# Side-chain replacements in a minibinder against ribonuclease VapC

A helical tryptophan, with a phenylalanine beside it, marks one end of a binding site on the ribonuclease VapC from Actinomycetota. The site continues across an alanine-rich helix, bordered by glutamates, to strands bearing leucine and valine.

Target sequence: MAQAPQGRREMSDAVPVFVIDSSVAYKWFSSREESRVSEALELLAGHAAGELLLAAPAHMPAEVVNGLRYSRIDAAAVHTAIEGLSEAEIVTVPLDTELLSSALDLALAYDLTMHDALFPALAVRLGCELVTADRAQARVSQCPVRLLA

Starting 93-residue minibinder: RSSFSFLFKRVIEVYAKKNGISIEDAEDIFIKRIKIFLFAAEMVEENDDDDDEEEEIEELIDKEFPGFSDDEKERMSIRLSSIIELIKFIRRR

Backbone model:
């Protein structure tokens, strides 16, 4: 079993958790020439290898599919991407009352849509880093944010 | 050799390059790791919180990985248990 990059750890060490937004997951299906696609795929690779765990609010897959709908690829390719999202086994979190309330507070404070605010809200709840390509979400200061832009 | 989806073929290529290993070696790693993730997701979805979860994990690992050593099986069981606990923490409600 491979250890984390910052050194070897015993089996009691927890793997790091990251919240990703739709812009990061969208890059998994983008041309390799688009920015930061390799970095986004490295996150998925670490997740699939059990070296880290990726989480997202439950609306994330629908947002990715909506973005692909407008990207000029045919419907068969979008259906293939939906299957890929399911295979990725991203840990999706239901949009419960506490998450919605937290997201509203962030949306009001940073002038975000509710859909965008749900990502940092989950990262705050979990006490972990948010990874996003969205500069608006990166303004949230209540959690660490890694910008893939 | 297993057949990977388009997305996972991209993932395997990136993993192999980052870790300096062959595509074939990366594929072997992911066959095992995907099984462990699928087991974790299934066990959390069953929402079984009773005290025999560790026994269920050990039985599953014995069943699905019969050619592995006792040490390898124990490491897999601990990893699976850790992933289950992290998923439960992430989804807590």
């Amino acid at each position: 079993m491979a250890q984390a990059p910052q050194g070897r750890r015993e089996m009691s060490d927890a793997v790091p958790v990251f919240v990703i937004d739709s812009s990061v997951a969208y890059k998994w299906f983008s041309s390799r020439e688009e920015s930061r696609v390799s970095e986004a795929l490295e996150l998925l690779a670490g997740h699939a290898a059990g070296e880290l765990l990726l989480a997202a609010p439950a609306h994330m897959p629908a947002e990715v599919v909506n973005g692909l709908r407008y990207s000029r690829i045919d419907a068969a390719a979008v259906h293939t991407a939906i299957e890929g999202l399911s295979e990725a086994e991203i840990v999706t979190v239901p949009l419960d009352t506490e998450l919605l309330s937290s997201a509203l507070d962030l949306a009001l404070a940073y002038d975000l849509t509710m859909h965008d605010a749900l990502f940092p809200a989950l990262a705050v709840r979990l006490g972990c880093e948010l990874v996003t390509a969205d500069r608006a979400q990166a303004r949230v200061s209540q959690c660490p944010v890694r910008l893939l832009a | 050799r297993s057949s990977f989806s388009f997305l996972f073929k991209r993932v395997i290529e990136v993993y192999a390059k980052k870790n300096g290993i062959s595509i074939e070696d990366a594929e072997d790693i992911f066959i095992k790791r995907i099984k462990i993730f699928l087991f974790a997701a299934e066990m959390v979805e069953e929402n079984d919180d009773d005290d025999d979860e560790e026994e269920e994990i050990e039985e599953l690992i014995d069943k699905e990985f019969p050619g592995f050593s006792d040490d390898e099986k124990e490491r897999m069981s601990i990893r699976l248990s850790s992933i289950i606990e992290l998923i439960k923490f992430i989804r807590r409600r």

All structures and binding effects described here, however plausible, were computed rather than measured. Each step made replacements in the binder and was compared with its parent, the best design up to that point.

## L7P

The L7P variant, modelled with the target, was seemingly a weaker binder. In the binder's first helix, L7 had nestled against target W28, F29, L44 and G84, whereas proline reached only F29 and G84. Its short ring probably underfilled this hydrophobic patch and may have disturbed the helix. The starting design remained the parent.

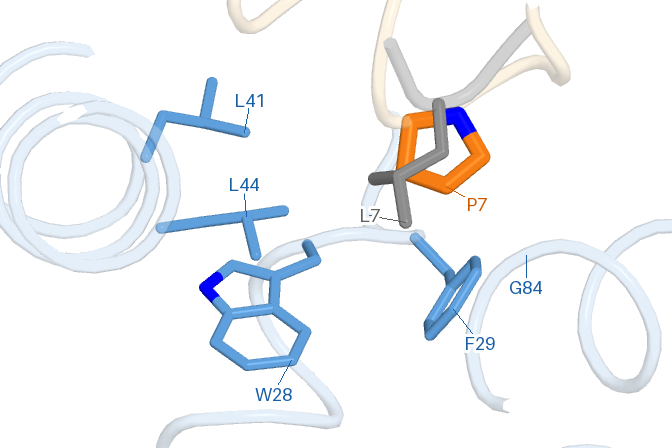
L7P near target W28, F29 and L44, with the old side chain gray, the new one orange and target residues blue. Only one of the repeated predictions is pictured each time, with dashes for its possible hydrogen bonds; the text goes by what most predictions agree on, which may be fewer bonds.

## L7K

With L7K, the binder was predicted to hold the target far less firmly. No reliable bound arrangement emerged, and the replacement was dropped. Burying a charge against the target's W28, F29 and L44 would be costly, so both replacements of L7 suggested a need for nonpolar bulk.

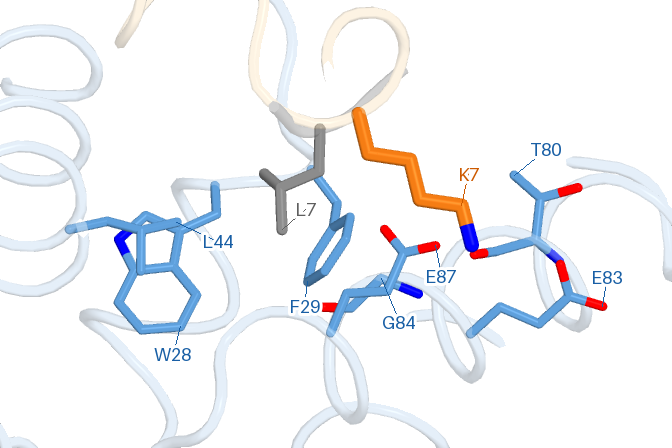
L7K laid onto the earlier pose, near target W28, F29 and L44.

## F89L

For F89L, the likely result was no change in predicted binding. F89, in the binder's fourth helix, only grazed target L126, and leucine made no lasting contact. Little seemed to depend on the ring, and the parent was retained.

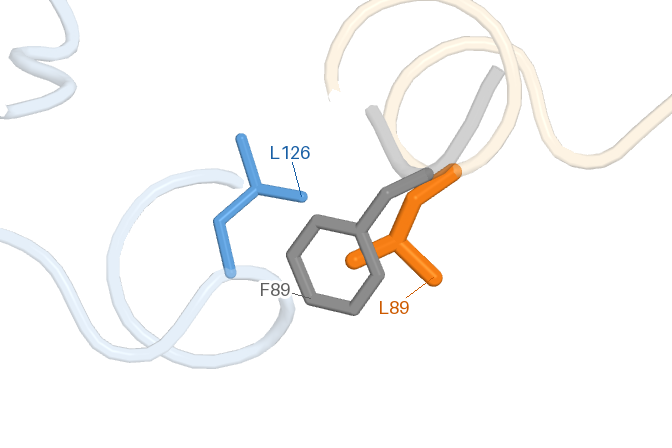
F89L beside target L126.

## L86I+I90W+R91H

The complex with L86I+I90W+R91H was predicted to be far looser than the parent's. These fourth-helix residues had faced the target's strands: L86 met L53, I90 met V17, A55, V91 and L126, and R91 touched V91 and hydrogen-bonded to the T92 backbone. The variant could not be placed with confidence and was discarded. Tryptophan may have crowded the surface, but no single replacement could be blamed.

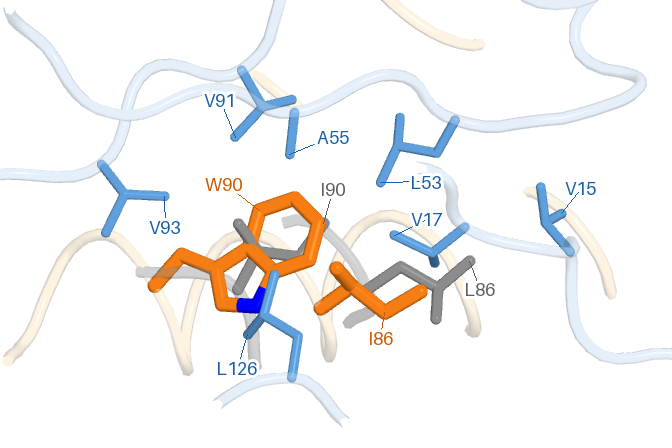
I90W and L86I near target V17, L53, V91 and L126.

## I90V

In the model, I90V seemed no different as a binder. Valine, one carbon shorter, kept target V91 and L126 but lost V17 and A55. The position apparently tolerated a smaller hydrophobic group, though the parent stayed in place.

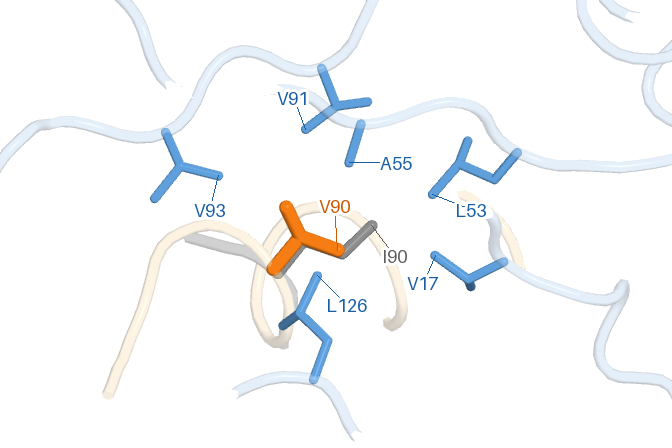
I90V among target V17, A55, V91 and L126.

## R33T

With R33T, the binder was expected to grip the target more firmly. R33, in the second helix, had touched target A49 and hydrogen-bonded to its backbone; threonine did both with A48 as well as A49. A short hydroxyl-bearing side chain probably suited these alanines, which leave the backbone accessible. Binder I29 also reached target A49 and binder F37 reached E89, while binder K18 lost its packing against E42. This variant became the parent.

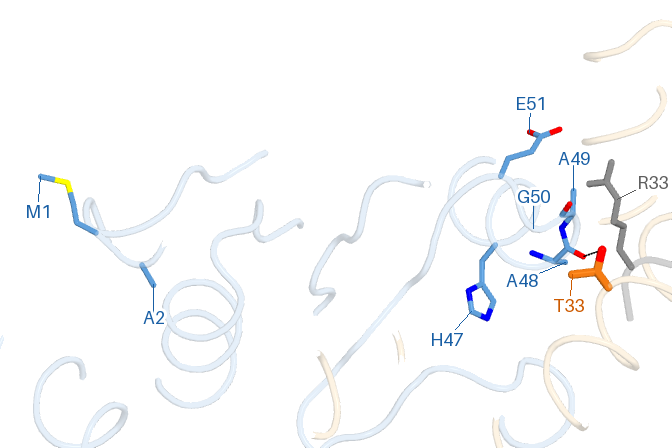
R33T beside target A48 and A49.

## F37M

F37M likely worsened binding, according to the prediction. The second-helix ring had spanned target H47, L53 and E89, but methionine retained only L53. Binder R79 gained a hydrogen bond to the target's A49 backbone, and binder R91 lost its bond to T92. In this parent, the flexible chain seemed to cover less surface than the ring, and it was not kept.

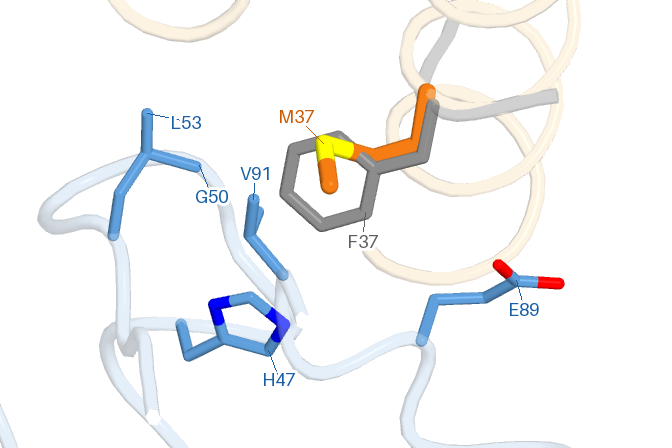
F37M near target H47, L53 and E89.

## I84V

The I84V complex was computed to be about as tight as the parent's. Neither side chain at this fourth-helix position touched the target consistently, which probably explained the indifference. Binder R79 lost its bond to target G50, and R91 its packing against target V91, at no evident cost. The parent was unchanged.

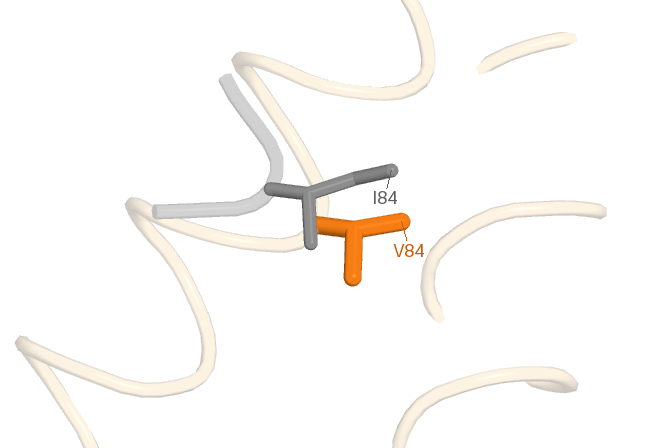
I84V, with no target residue close enough to be drawn.

## L38Y

Modelled with the target, L38Y appeared neither stronger nor weaker. L38, in the second helix, had rested against target E89, while tyrosine found no steady partner. Elsewhere, binder R79 and S82 gained hydrogen bonds to the target backbone as I87 and I90 lost strand contacts. These shifts may have cancelled, and the replacement was not adopted.

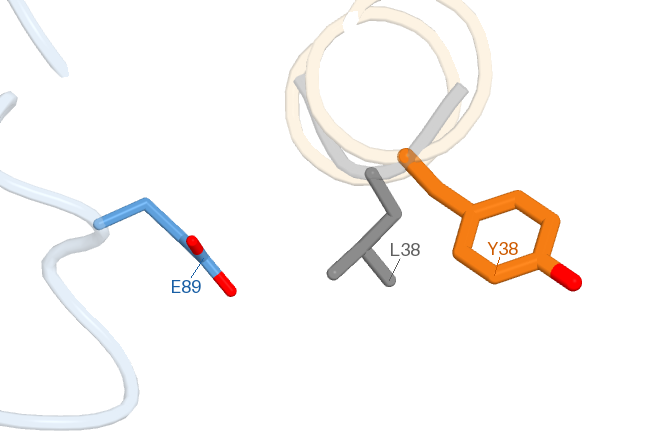
L38Y beside target E89.

## R79F

With R79F, the binder held the target more firmly in the prediction. The fourth-helix arginine had hydrogen-bonded to the backbone of target G50; phenylalanine instead lay against G50 and L53. Glycine, lacking a side chain, plausibly let the ring approach the hydrophobic leucine.

Contacts shifted along the helix. Binder I78 met target A14, I83 met L53, and S82 bonded to the V15 backbone, while binder L86, I87 and I90 lost L53, V91 and V17, respectively. R33T+R79F became the parent.

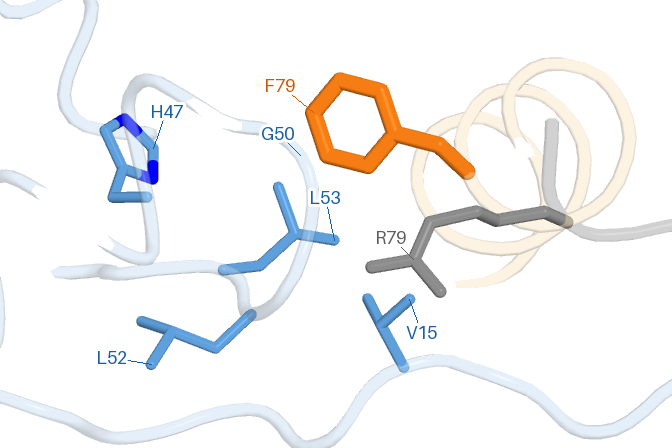
R79F near target G50 and L53, with the old binder laid onto the new pose.

## V14K

For V14K, the prediction was much worse binding. Binder V14, in the first helix, had sat against target L41 and E42, and the variant had no dependable pose. Although lysine might have paired with the glutamate, losing a compact nonpolar partner for L41 probably mattered more. Valine was retained.

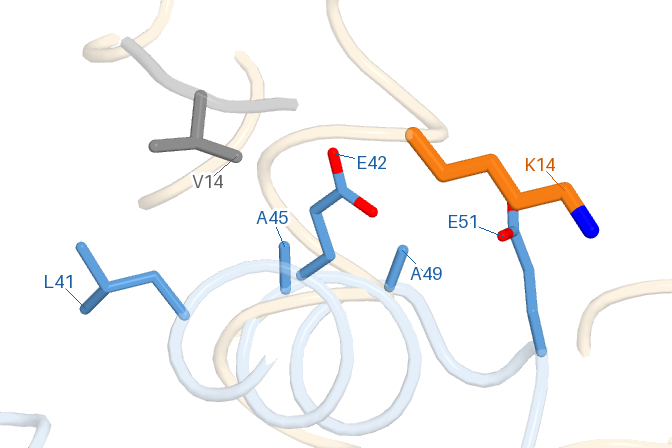
V14K laid onto the earlier pose, near target L41 and E42.

## V11A

The V11A complex was expected to be roughly as tight as the parent's. Alanine preserved this first-helix position's contacts with target L44 and A45, so a methyl group seemed sufficient. Binder F79 and L86 gained target V15 and V17, respectively, while the backbone of binder S5 lost a hydrogen bond to E87. The parent did not change.

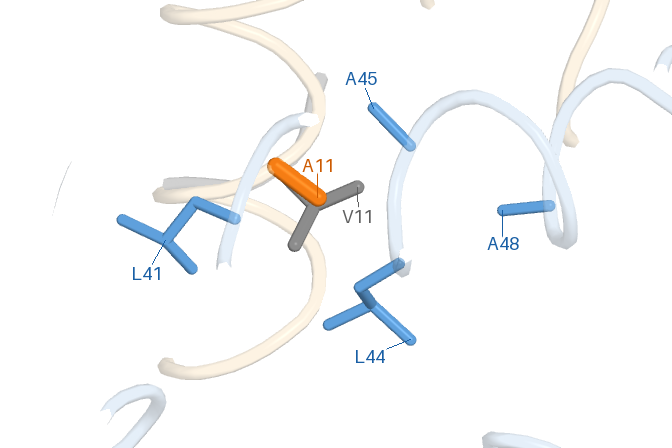
V11A facing target L44 and A45.

## F79E

The modelled F79E variant was seemingly a far weaker binder. It lacked a trustworthy pose and was set aside. Glutamate would put a negative charge where the ring had covered target G50 and L53, not far from E51. Together with the earlier arginine, this suggested that the spot preferred a nonpolar group to either charge.

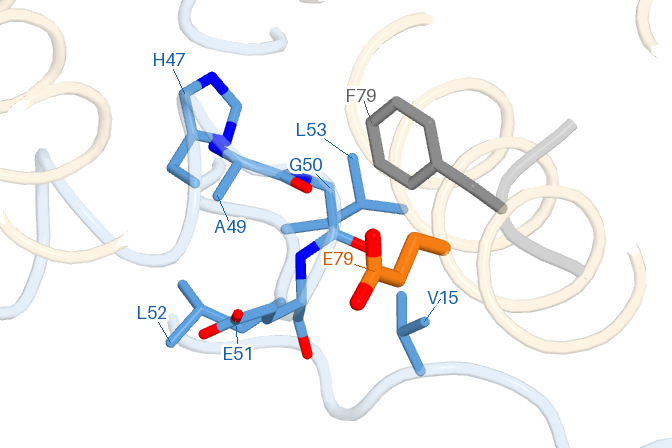
F79E laid onto the earlier pose, near target G50, E51 and L53.

## F30Y

With F30Y, the binder was predicted to hold on about as firmly. F30, in the second helix, had covered target A45, A48 and A49, whereas tyrosine kept only A48, and binder T33 lost its bond to A49. New contacts from binder F79 and L86 to target V15 and V17 may have compensated. The parent kept its phenylalanine.

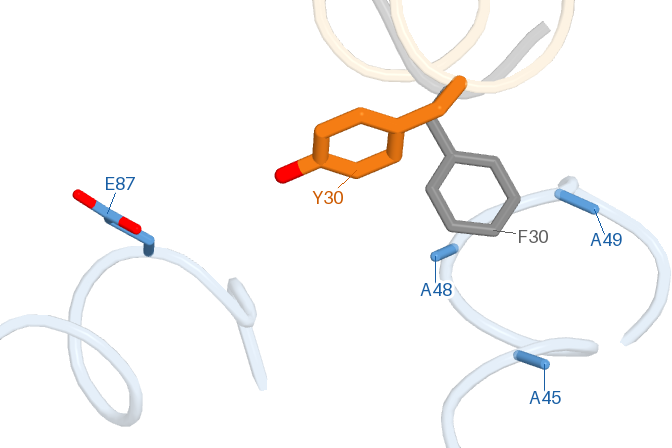
F30Y near target A45, A48 and A49.

## S5K+Y15R+R75P

The likely outcome of S5K+Y15R+R75P was much poorer predicted binding. Binder S5, in a loop, had hydrogen-bonded to target E87; Y15, in the first helix, had covered A45 and A49 and bonded to E51; and R75, in the fourth, had bonded to the A49 backbone. No credible pose remained, and the variant was dropped. Lost hydrogen bonds, lost aromatic packing or a helical proline could each have contributed.

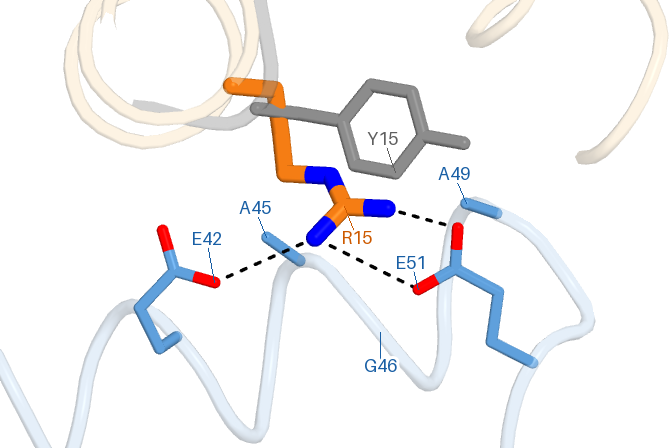
Y15R near target A45, A49 and E51.

## S82V

The S82V complex was computed to be far looser than the parent's. Binder S82, in the fourth helix, had hydrogen-bonded to the backbone of target V15, and the variant's placement was uncertain. Valine has no hydroxyl to make that bond, and its branches may have crowded a close approach. Serine stayed.

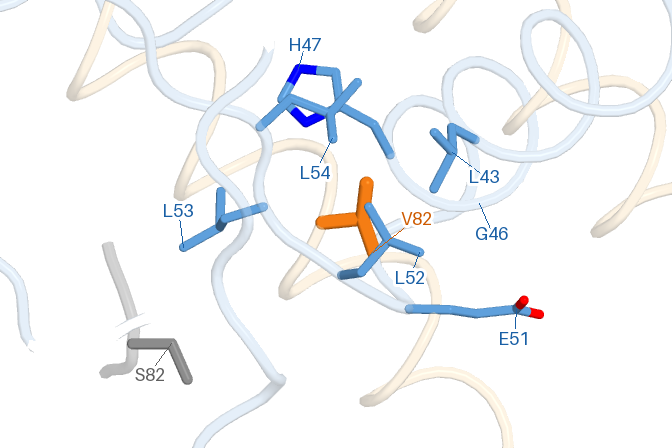
S82V laid onto the earlier pose, near target E51, L52 and L53.

## F8M+V11A+F37M

In the modelled complex, F8M+V11A+F37M was seemingly a stronger binder. In the first helix, M8 kept the phenylalanine's contacts with target E87 and A88 but lost A48, and A11 still met L44 and A45. M37 retained H47 and E89 while giving up L53, which binder L86 now touched. Binder F79 gained target V15, and T33 lost its bond to A49.

Alone, V11A had made little difference and F37M had been unfavorable in an earlier parent, while F8M was never isolated. The slimmer side chains may have let the helices settle together, but the contacts did not clearly explain the gain. All three were kept.

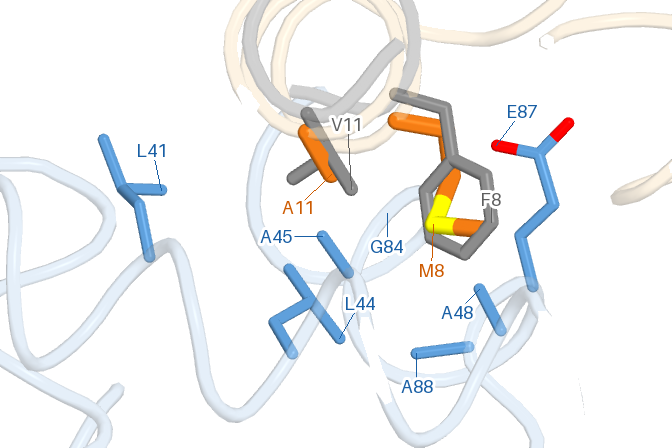
F8M and V11A near target L44, A45, E87 and A88.

## F8M+V11A+R33T+F37M+R79F

The best design overall carried these five replacements. Its interface was confidently modelled, and it was predicted to bind far better than the starting design.

Final sequence: RSSFSFLMKRAIEVYAKKNGISIEDAEDIFIKTIKIMLFAAEMVEENDDDDDEEEEIEELIDKEFPGFSDDEKERMSIFLSSIIELIKFIRRR

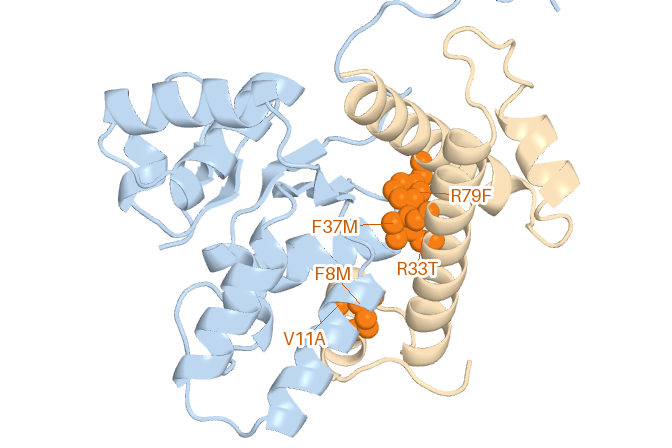
The final complex, with the target pale blue, the binder pale orange and side chains that differ from the start as orange spheres.

## What the target wanted from a binder

The predictions favored nonpolar contacts supported by small hydrogen-bonding groups. On the binder's first helix, this meant leucine at position 7 against target W28, F29 and L44, and a compact hydrophobe at 14 against L41. On the second, threonine at 33 suited target A48 and A49. On the fourth, an aromatic ring at 79 covered target G50 and L53, and serine at 82 bonded to the V15 backbone. Binder S5 and Y15 also kept their bonds to target E87 and E51, although neither was tested alone.

Binder positions 11, 30, 38, 84, 89 and 90 tolerated the uncharged alternatives tried, while methionines at 8 and 37 were favored only in combination with A11. The predictions argued against lysine at 7 or 14, glutamate at 79, proline at 7 and valine at 82, suggesting that a binder should keep charge off the hydrophobic patches and preserve its close bonds to the target's backbone.